# Mutating a minibinder against a Weaselvirus minor tail protein

The starting design is a 92-residue minibinder that lays two helices against a largely helical face of its target, a minor tail protein from an unclassified Weaselvirus (possibly just one domain of it).

Target sequence: MSNLLDELAALAEEAKKVSEAEEGVAWDLERVGGYHSAYADSFSDTILALTLWQVPVASLVAVYSSPENESKIDQFLDESEDYTISYTDGYKAGIQAVLKVLKEKA

Starting binder sequence: SESDEILEDFLEEYLDLAKERQKDSGKDPESAFETFLQIIEARMVAQQIRVIASKYSPDDEEKIEESVEEIAEKADIDADEILSVVKAILEN

Predicted starting complex, target first:
């Protein structure tokens, strides 16, 4: 059973609902924002990697577990003028939550 | 929402084209990291499209075109492709 993909999708949808309820104003800004939107995006991006690009779960666990890769992702998001601090924080939190789910289902 | 569906379709199409170019790349953890960074970058483009579509109305053609050209240049994507996605969201 593809419980992993179902669980990731449910968590992404829950975060998206919170974002719509709490972060509507952020979408009127010129920059990408919203902690919960970013959290949802991290789950959705993981689903795309697993499904569309067929990245092995173990490879994503290794990527998300690496302090070096975590620093590169953080630097990539911080270097973009298009992301707010809230978005960056939300995306990083989402990656750690995804990692926990991947480890439980691996 | 209809906007979310349009943007997800754009993202998947964009990533399908990128995957085709990387068909021969290895599947090791470093390849997986590079793949993941490409997904993040593509999501950034999709979110910028959402910002444009929420900021302007269909009547703001010149402002829309200017913003789209800035995204297209930064992301090295055909501006006409981005513009058609913005228009699809606004016409919805």

From binder helix 1, Leu11, Leu15, Ala18 and Lys19 cover a hydrophobic patch formed by target Leu48, Leu52 and Trp53. Helix 2 sets Phe33, Phe36 and Ile40 against a surface that includes target Val63, Tyr64, Ile73, Phe76 and Tyr91, while binder Arg43 forms a salt bridge with target Asp45.

All structures and outcomes here are computational predictions about the interface, not measurements. Each candidate is built on the best design so far, the incumbent, and compared with it.

## E12V, T35R and R50F

Introducing E12V, T35R and R50F is predicted to leave binding about the same, so the starting design stays. Binder Arg35 keeps the threonine's contact with target Trp53 and also reaches Val55. Binder position 12 still only grazes target Leu48 and Leu52, and position 50 finds no consistent partner as either arginine or phenylalanine.

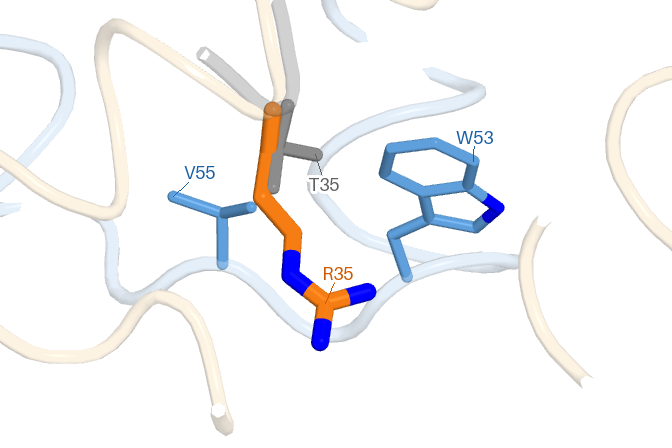
T35R beside target Trp53 and Val55, with the old side chain gray, the new one orange and target residues blue. Only one of the repeated predictions is pictured each time, with dashes for its possible hydrogen bonds; the text goes by what most predictions agree on, which may be fewer bonds.

## A18I, E41D and M44F

A candidate with A18I, E41D and M44F comes out ahead in the prediction and becomes the incumbent. Binder Met44 lay against target Tyr83; Phe44 keeps that contact and adds target Val32 and Asp82. Binder positions 18 and 41 retain their respective partners, target Trp53 and Phe76. The broader aromatic surface is a plausible source of the gain, although the three mutations cannot be separated.

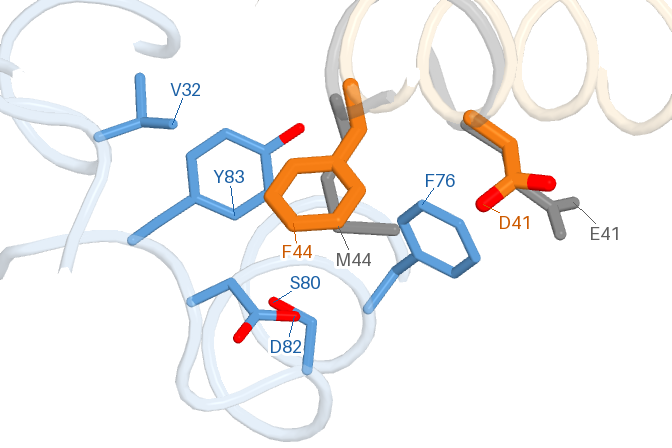
M44F and E41D with target Val32, Phe76, Asp82 and Tyr83.

## A32Y, F36Y and Q47F

In the A32Y, F36Y and Q47F mutant, predicted binding is greatly diminished. Binder Tyr32 meets target Val55, Pro56 and Ser59, where alanine made little contact. Binder Tyr36 hydrogen-bonds to target Tyr91 but loses Asp45 and Ile73, and binder Phe47 gives up the glutamine's hydrogen bond to target Asp41. Crowding, or the cost of burying a hydroxyl, may outweigh the new contacts.

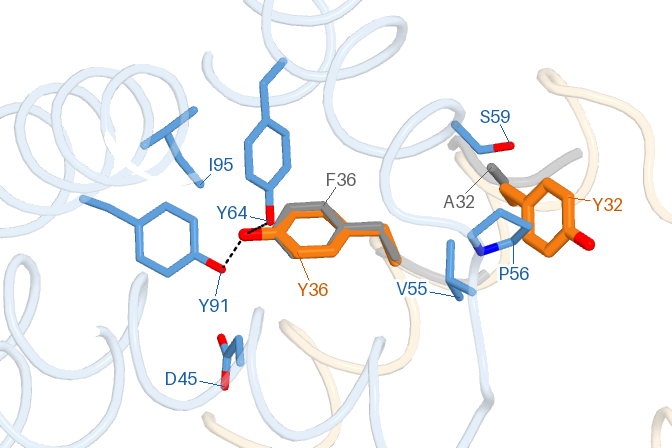
F36Y and A32Y with target Val55, Pro56, Ser59, Tyr64 and Tyr91.

## L15E and R50F

If L15E and R50F are introduced, the computed verdict is severe impairment, and the binder can no longer be placed reliably. In the incumbent, binder Leu15 nestles among target Leu48, Leu52 and Trp53, and binder Arg50 touches target Trp27. Since R50F was tolerated in an earlier combination, the likelier cause is a carboxylate forced into the hydrophobic patch.

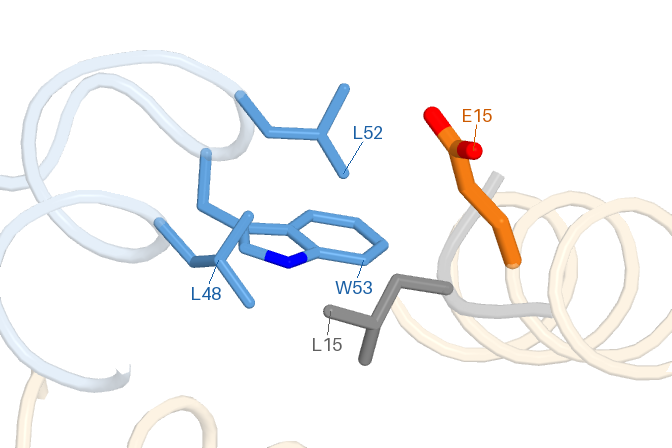
L15E with target Leu48, Leu52 and Trp53.

## F36V and L37S

With F36V and L37S, modelled binding is stronger, and both are carried forward. Binder Phe36 reached target Asp45, Tyr64, Ile73, Tyr91 and Ile95, whereas the valine rests on target Val63. Binder position 37 moves from target Phe76 to Lys72.

The binder shifts, loosening some helix 1 contacts, and its Asp41 gains a salt bridge with target Lys72. Smaller side chains may let helix 2 settle more favorably, even at the price of a well-connected ring.

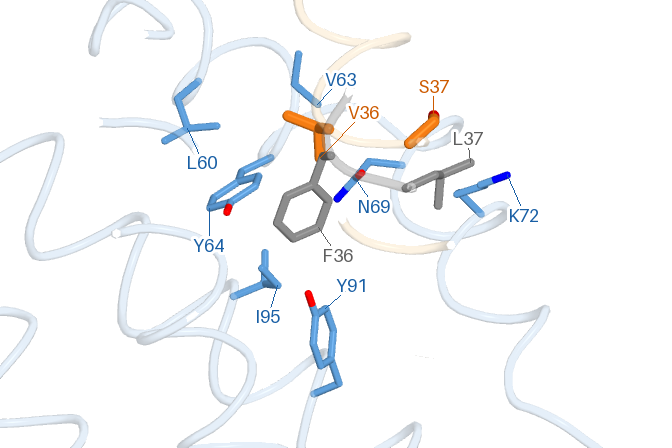
F36V and L37S with target Val63, Tyr64, Lys72 and Tyr91.

## R50L

Introducing R50L is expected to leave binding essentially intact, and the incumbent stays. Binder Arg50 only brushes target Ser37, and leucine finds no lasting partner, which suggests that this position contributes little. Helix 1 regains contacts with the target's hydrophobic patch, without a net benefit.

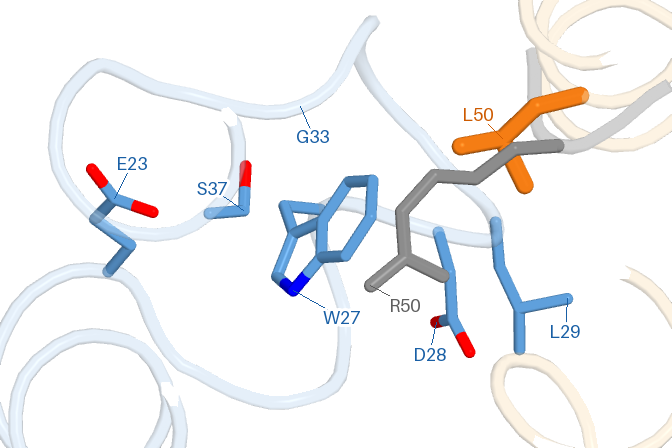
R50L with target Trp27, Leu29, Gly33 and Ser37.

## D41N and R43S

A candidate with D41N and R43S is predicted to fall behind the incumbent. Binder Asn41 loses the salt bridge to target Lys72. Binder Arg43 paired with both target Asp41 and Asp45, while the short serine manages only a hydrogen bond to the latter. Both mutations remove complementary charges, so either or both could account for the loss.

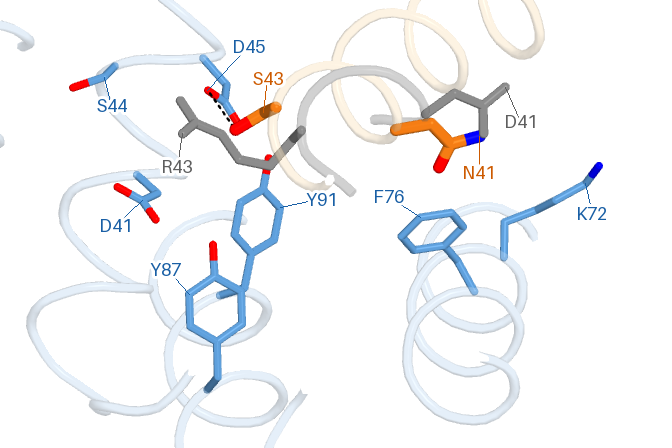
R43S and D41N with target Asp41, Asp45, Lys72 and Phe76.

## V51T

In the V51T mutant, predicted binding is roughly preserved, and the incumbent is unchanged. Binder Val51 leans on target Tyr83, a contact the more polar threonine does not maintain, while binder Phe44 picks up target Gln75. The lost contact may be minor or may be compensated.

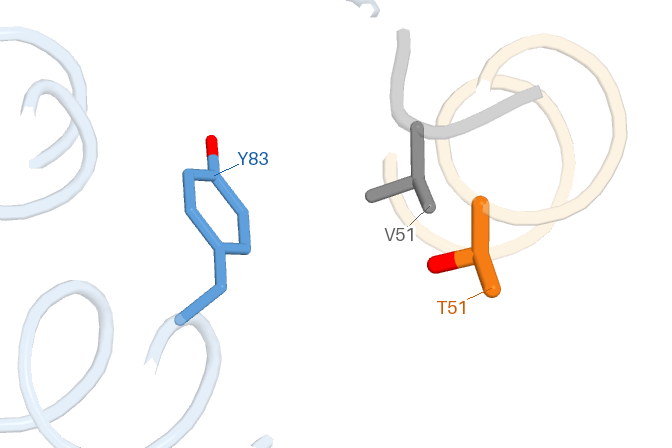
V51T with target Tyr83.

## E8W, Q38L and R43S

If E8W, Q38L and R43S are introduced, the predicted result is impaired binding. Binder Trp8 removes a negative charge near target Asp41 and contacts target Ser44 and Leu48. Binder Leu38 engages target Trp53, which glutamine only skimmed. Both look helpful, but binder Ser43 again replaces the arginine's salt bridges with a hydrogen bond. The mutation shared by these two setbacks points to Arg43 as important.

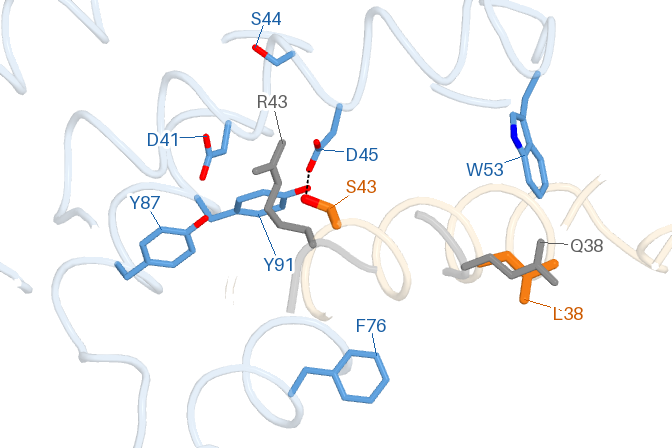
R43S and Q38L with target Asp41, Asp45 and Trp53.

## L11I, E12Q and F33L

With L11I, E12Q and F33L, computed binding is weaker than the incumbent's. Binder Leu11 and Glu12 both lay against target Leu48, and neither replacement holds that contact. Binder Leu33 keeps the phenylalanine's partners, target Val63 and Glu68, with a smaller surface. Uncovering target Leu48 may be the cost, though the missing ring could matter too.

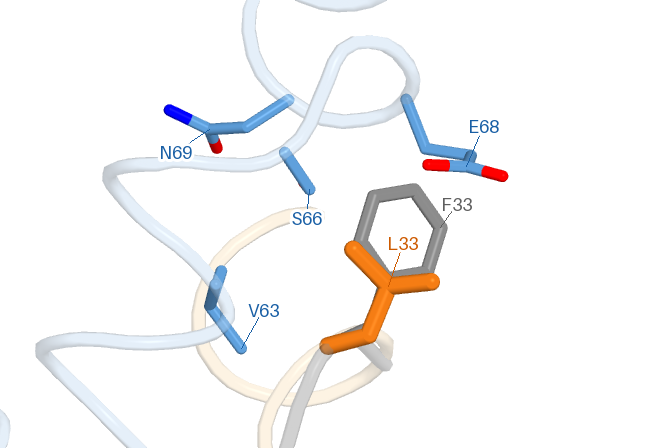
F33L with target Val63, Ser66, Glu68 and Asn69.

## A32E, V36E and D41E

Introducing A32E, V36E and D41E is predicted to lower binding. Binder Glu32 and Glu36 gain hydrogen bonds to target Ser59 and Tyr64, respectively, but binder Glu41 lies against target Phe76 and loses the aspartate's salt bridge to target Lys72. The new bonds probably cannot repay that loss and the cost of stripping water from a carboxylate beside target Val63.

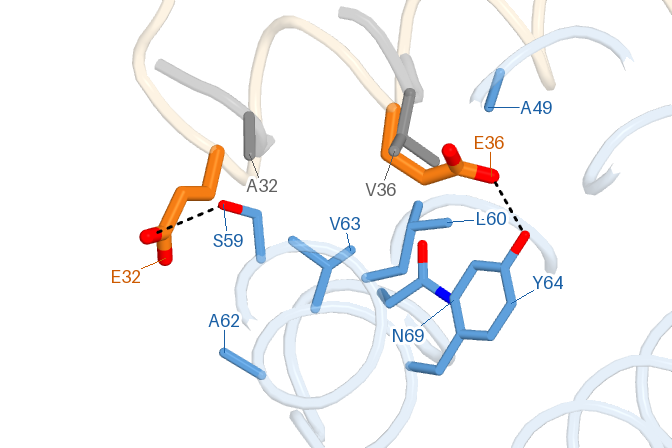
V36E and A32E with target Ser59, Val63 and Tyr64.

## E8Q, L15I and A32L

A candidate with E8Q, L15I and A32L is expected to trail the incumbent. Binder Gln8 removes the like charge near target Asp41, and binder Ile15 touches target Leu48 as well as Trp53. Binder Leu32 reaches target Pro56, beyond the alanine's light contacts. The pose changes, pulling binder Leu11 off target Leu48 and binder Phe33 off target Glu68, which may outweigh the local gains.

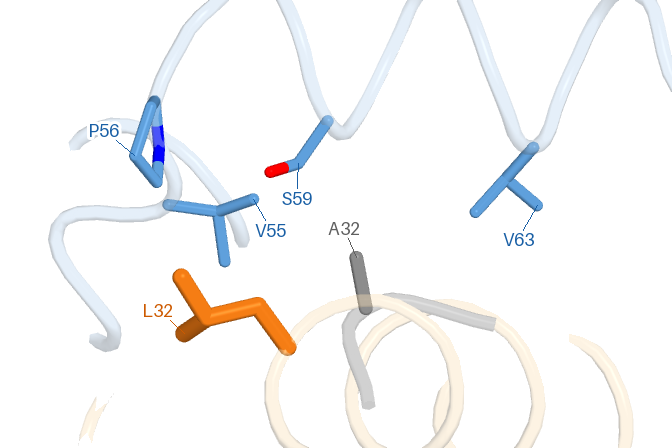
A32L with target Val55, Pro56, Ser59 and Val63.

## K19L

In the K19L mutant, modelled binding is diminished. Binder Lys19 does two jobs, lying along target Trp53 and hydrogen-bonding to the backbone of target Leu52. Leucine can do only the first. The binder moves and its Leu11 leaves target Leu48, suggesting that the hydrogen bond helps hold helix 1 in position.

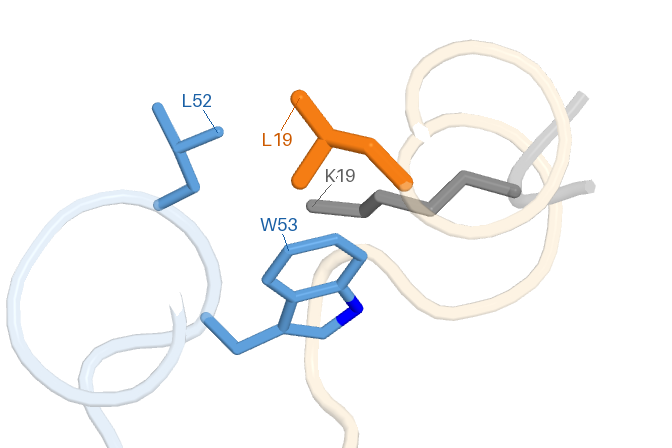
K19L with target Leu52 and Trp53.

## V36I and R43A

If V36I and R43A are introduced, predicted binding is severely impaired, with no dependable model of the complex. Alanine cannot reproduce binder Arg43's salt bridges to target Asp41 and Asp45, and isoleucine adds bulk where binder Val36 met target Val63. Blaming the arginine's loss fits the serine candidates, but there are no new contacts to confirm it.

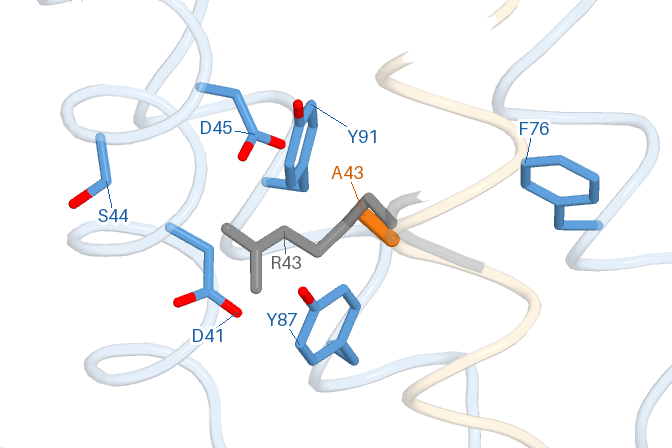
R43A with target Asp41, Ser44, Asp45 and Phe76.

## L15A, Q47E and R50H

With L15A, Q47E and R50H, predicted binding is far weaker. Binder Ala15 scarcely reaches target Trp53, on which the leucine rested. Binder Glu47 keeps target Tyr87 and gains a hydrogen bond to target Tyr83, but brings negative charge close to target Asp41. Binder His50 has no stable partner, and the arginine had little to lose. Lost hydrophobic contact and charge repulsion could both contribute.

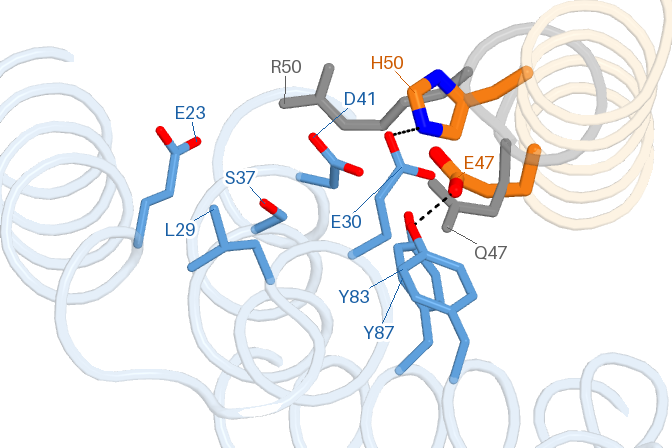
Q47E and R50H with target Ser37, Asp41, Tyr83 and Tyr87.

## L15I

Introducing L15I alone is expected to lower binding. Binder Ile15 still meets target Trp53, but the binder repositions and its Leu11 loses target Leu48, as in the earlier candidate containing L15I. Isoleucine is similarly hydrophobic but branches closer to the backbone, so this site appears to be sensitive to shape.

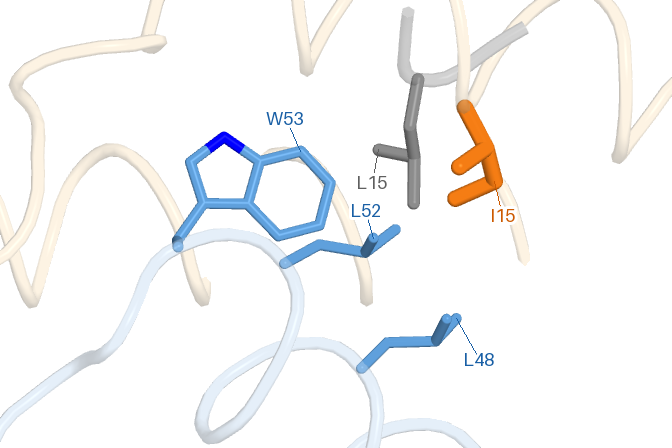
L15I with target Leu48, Leu52 and Trp53.

## T35V

A candidate with T35V comes out ahead in the prediction and becomes the incumbent. Binder Val35 keeps the threonine's partners, target Trp53 and Val55, and swapping a hydroxyl for a methyl probably suits these nonpolar neighbors. Binder Leu15 also regains target Leu48 and Leu52, and binder Ala32 settles against target Ser59.

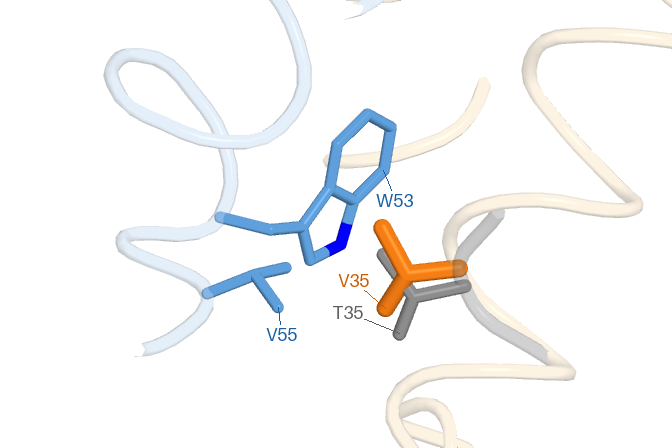
T35V with target Trp53 and Val55.

## F33Y, V35T and K55R

In the F33Y, V35T and K55R mutant, computed binding is diminished. Binder Tyr33 adds a hydrogen bond to the backbone of target Glu68, and binder Arg55 forms a salt bridge with target Glu81 that lysine lacked. However, binder Ala32, Val36 and Ile39 lose target Ser59, Tyr64 and Leu48, respectively. Reversing the favorable T35V is a likely contributor, leaving the effect of the other two uncertain.

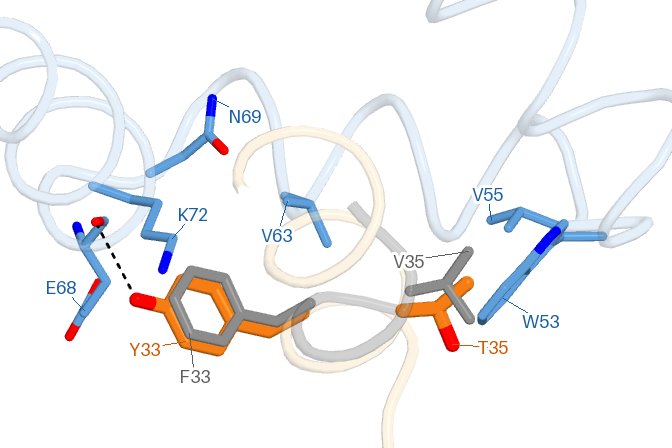
F33Y and V35T with target Trp53, Val55, Val63 and Glu68.

## The design with A18I, T35V, F36V, L37S, E41D and M44F

The best design overall carries these six mutations, and its predicted binding is far better than that of the starting design, with a confidently modelled interface.

Final binder sequence: SESDEILEDFLEEYLDLIKERQKDSGKDPESAFEVVSQIIDARFVAQQIRVIASKYSPDDEEKIEESVEEIAEKADIDADEILSVVKAILEN

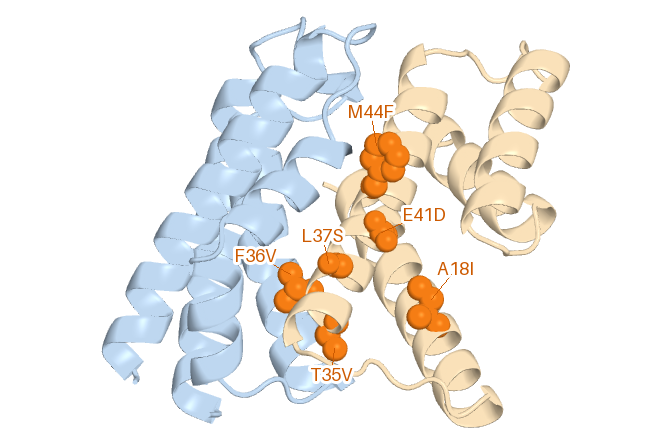
The whole final complex, with the target pale blue, the binder pale orange and side chains that differ from the start as orange spheres.

## What this target wants from a binder

The predictions favor well-fitted nonpolar cover for target Leu48, Leu52, Trp53 and Val55. Single mutations give the clearest evidence: on the binder, leucine beats isoleucine at 15, valine beats threonine at 35, and lysine, with its hydrogen bond to the target backbone, beats leucine at 19. Binder Leu11 and Ile39 complete this cover, and binder Ile40 and Phe44 lie against target Phe76, though none of these was varied alone.

They also favor complementary charges, with binder Arg43 facing target Asp41 and Asp45, and binder Asp41 facing target Lys72. Along helix 2, the compact Ala32, Val36 and Ser37 do well. These preferences are inferred from combined mutations, while binder positions 50 and 51 tolerate the single changes tried.

The changes to avoid, on these predictions, are shortening, charging or reshaping binder Leu15, removing binder Arg43 or Lys19, and probably adding bulk at 32 or acidic groups at 36 and 47. An added contact appears worthwhile only when both helices stay well seated.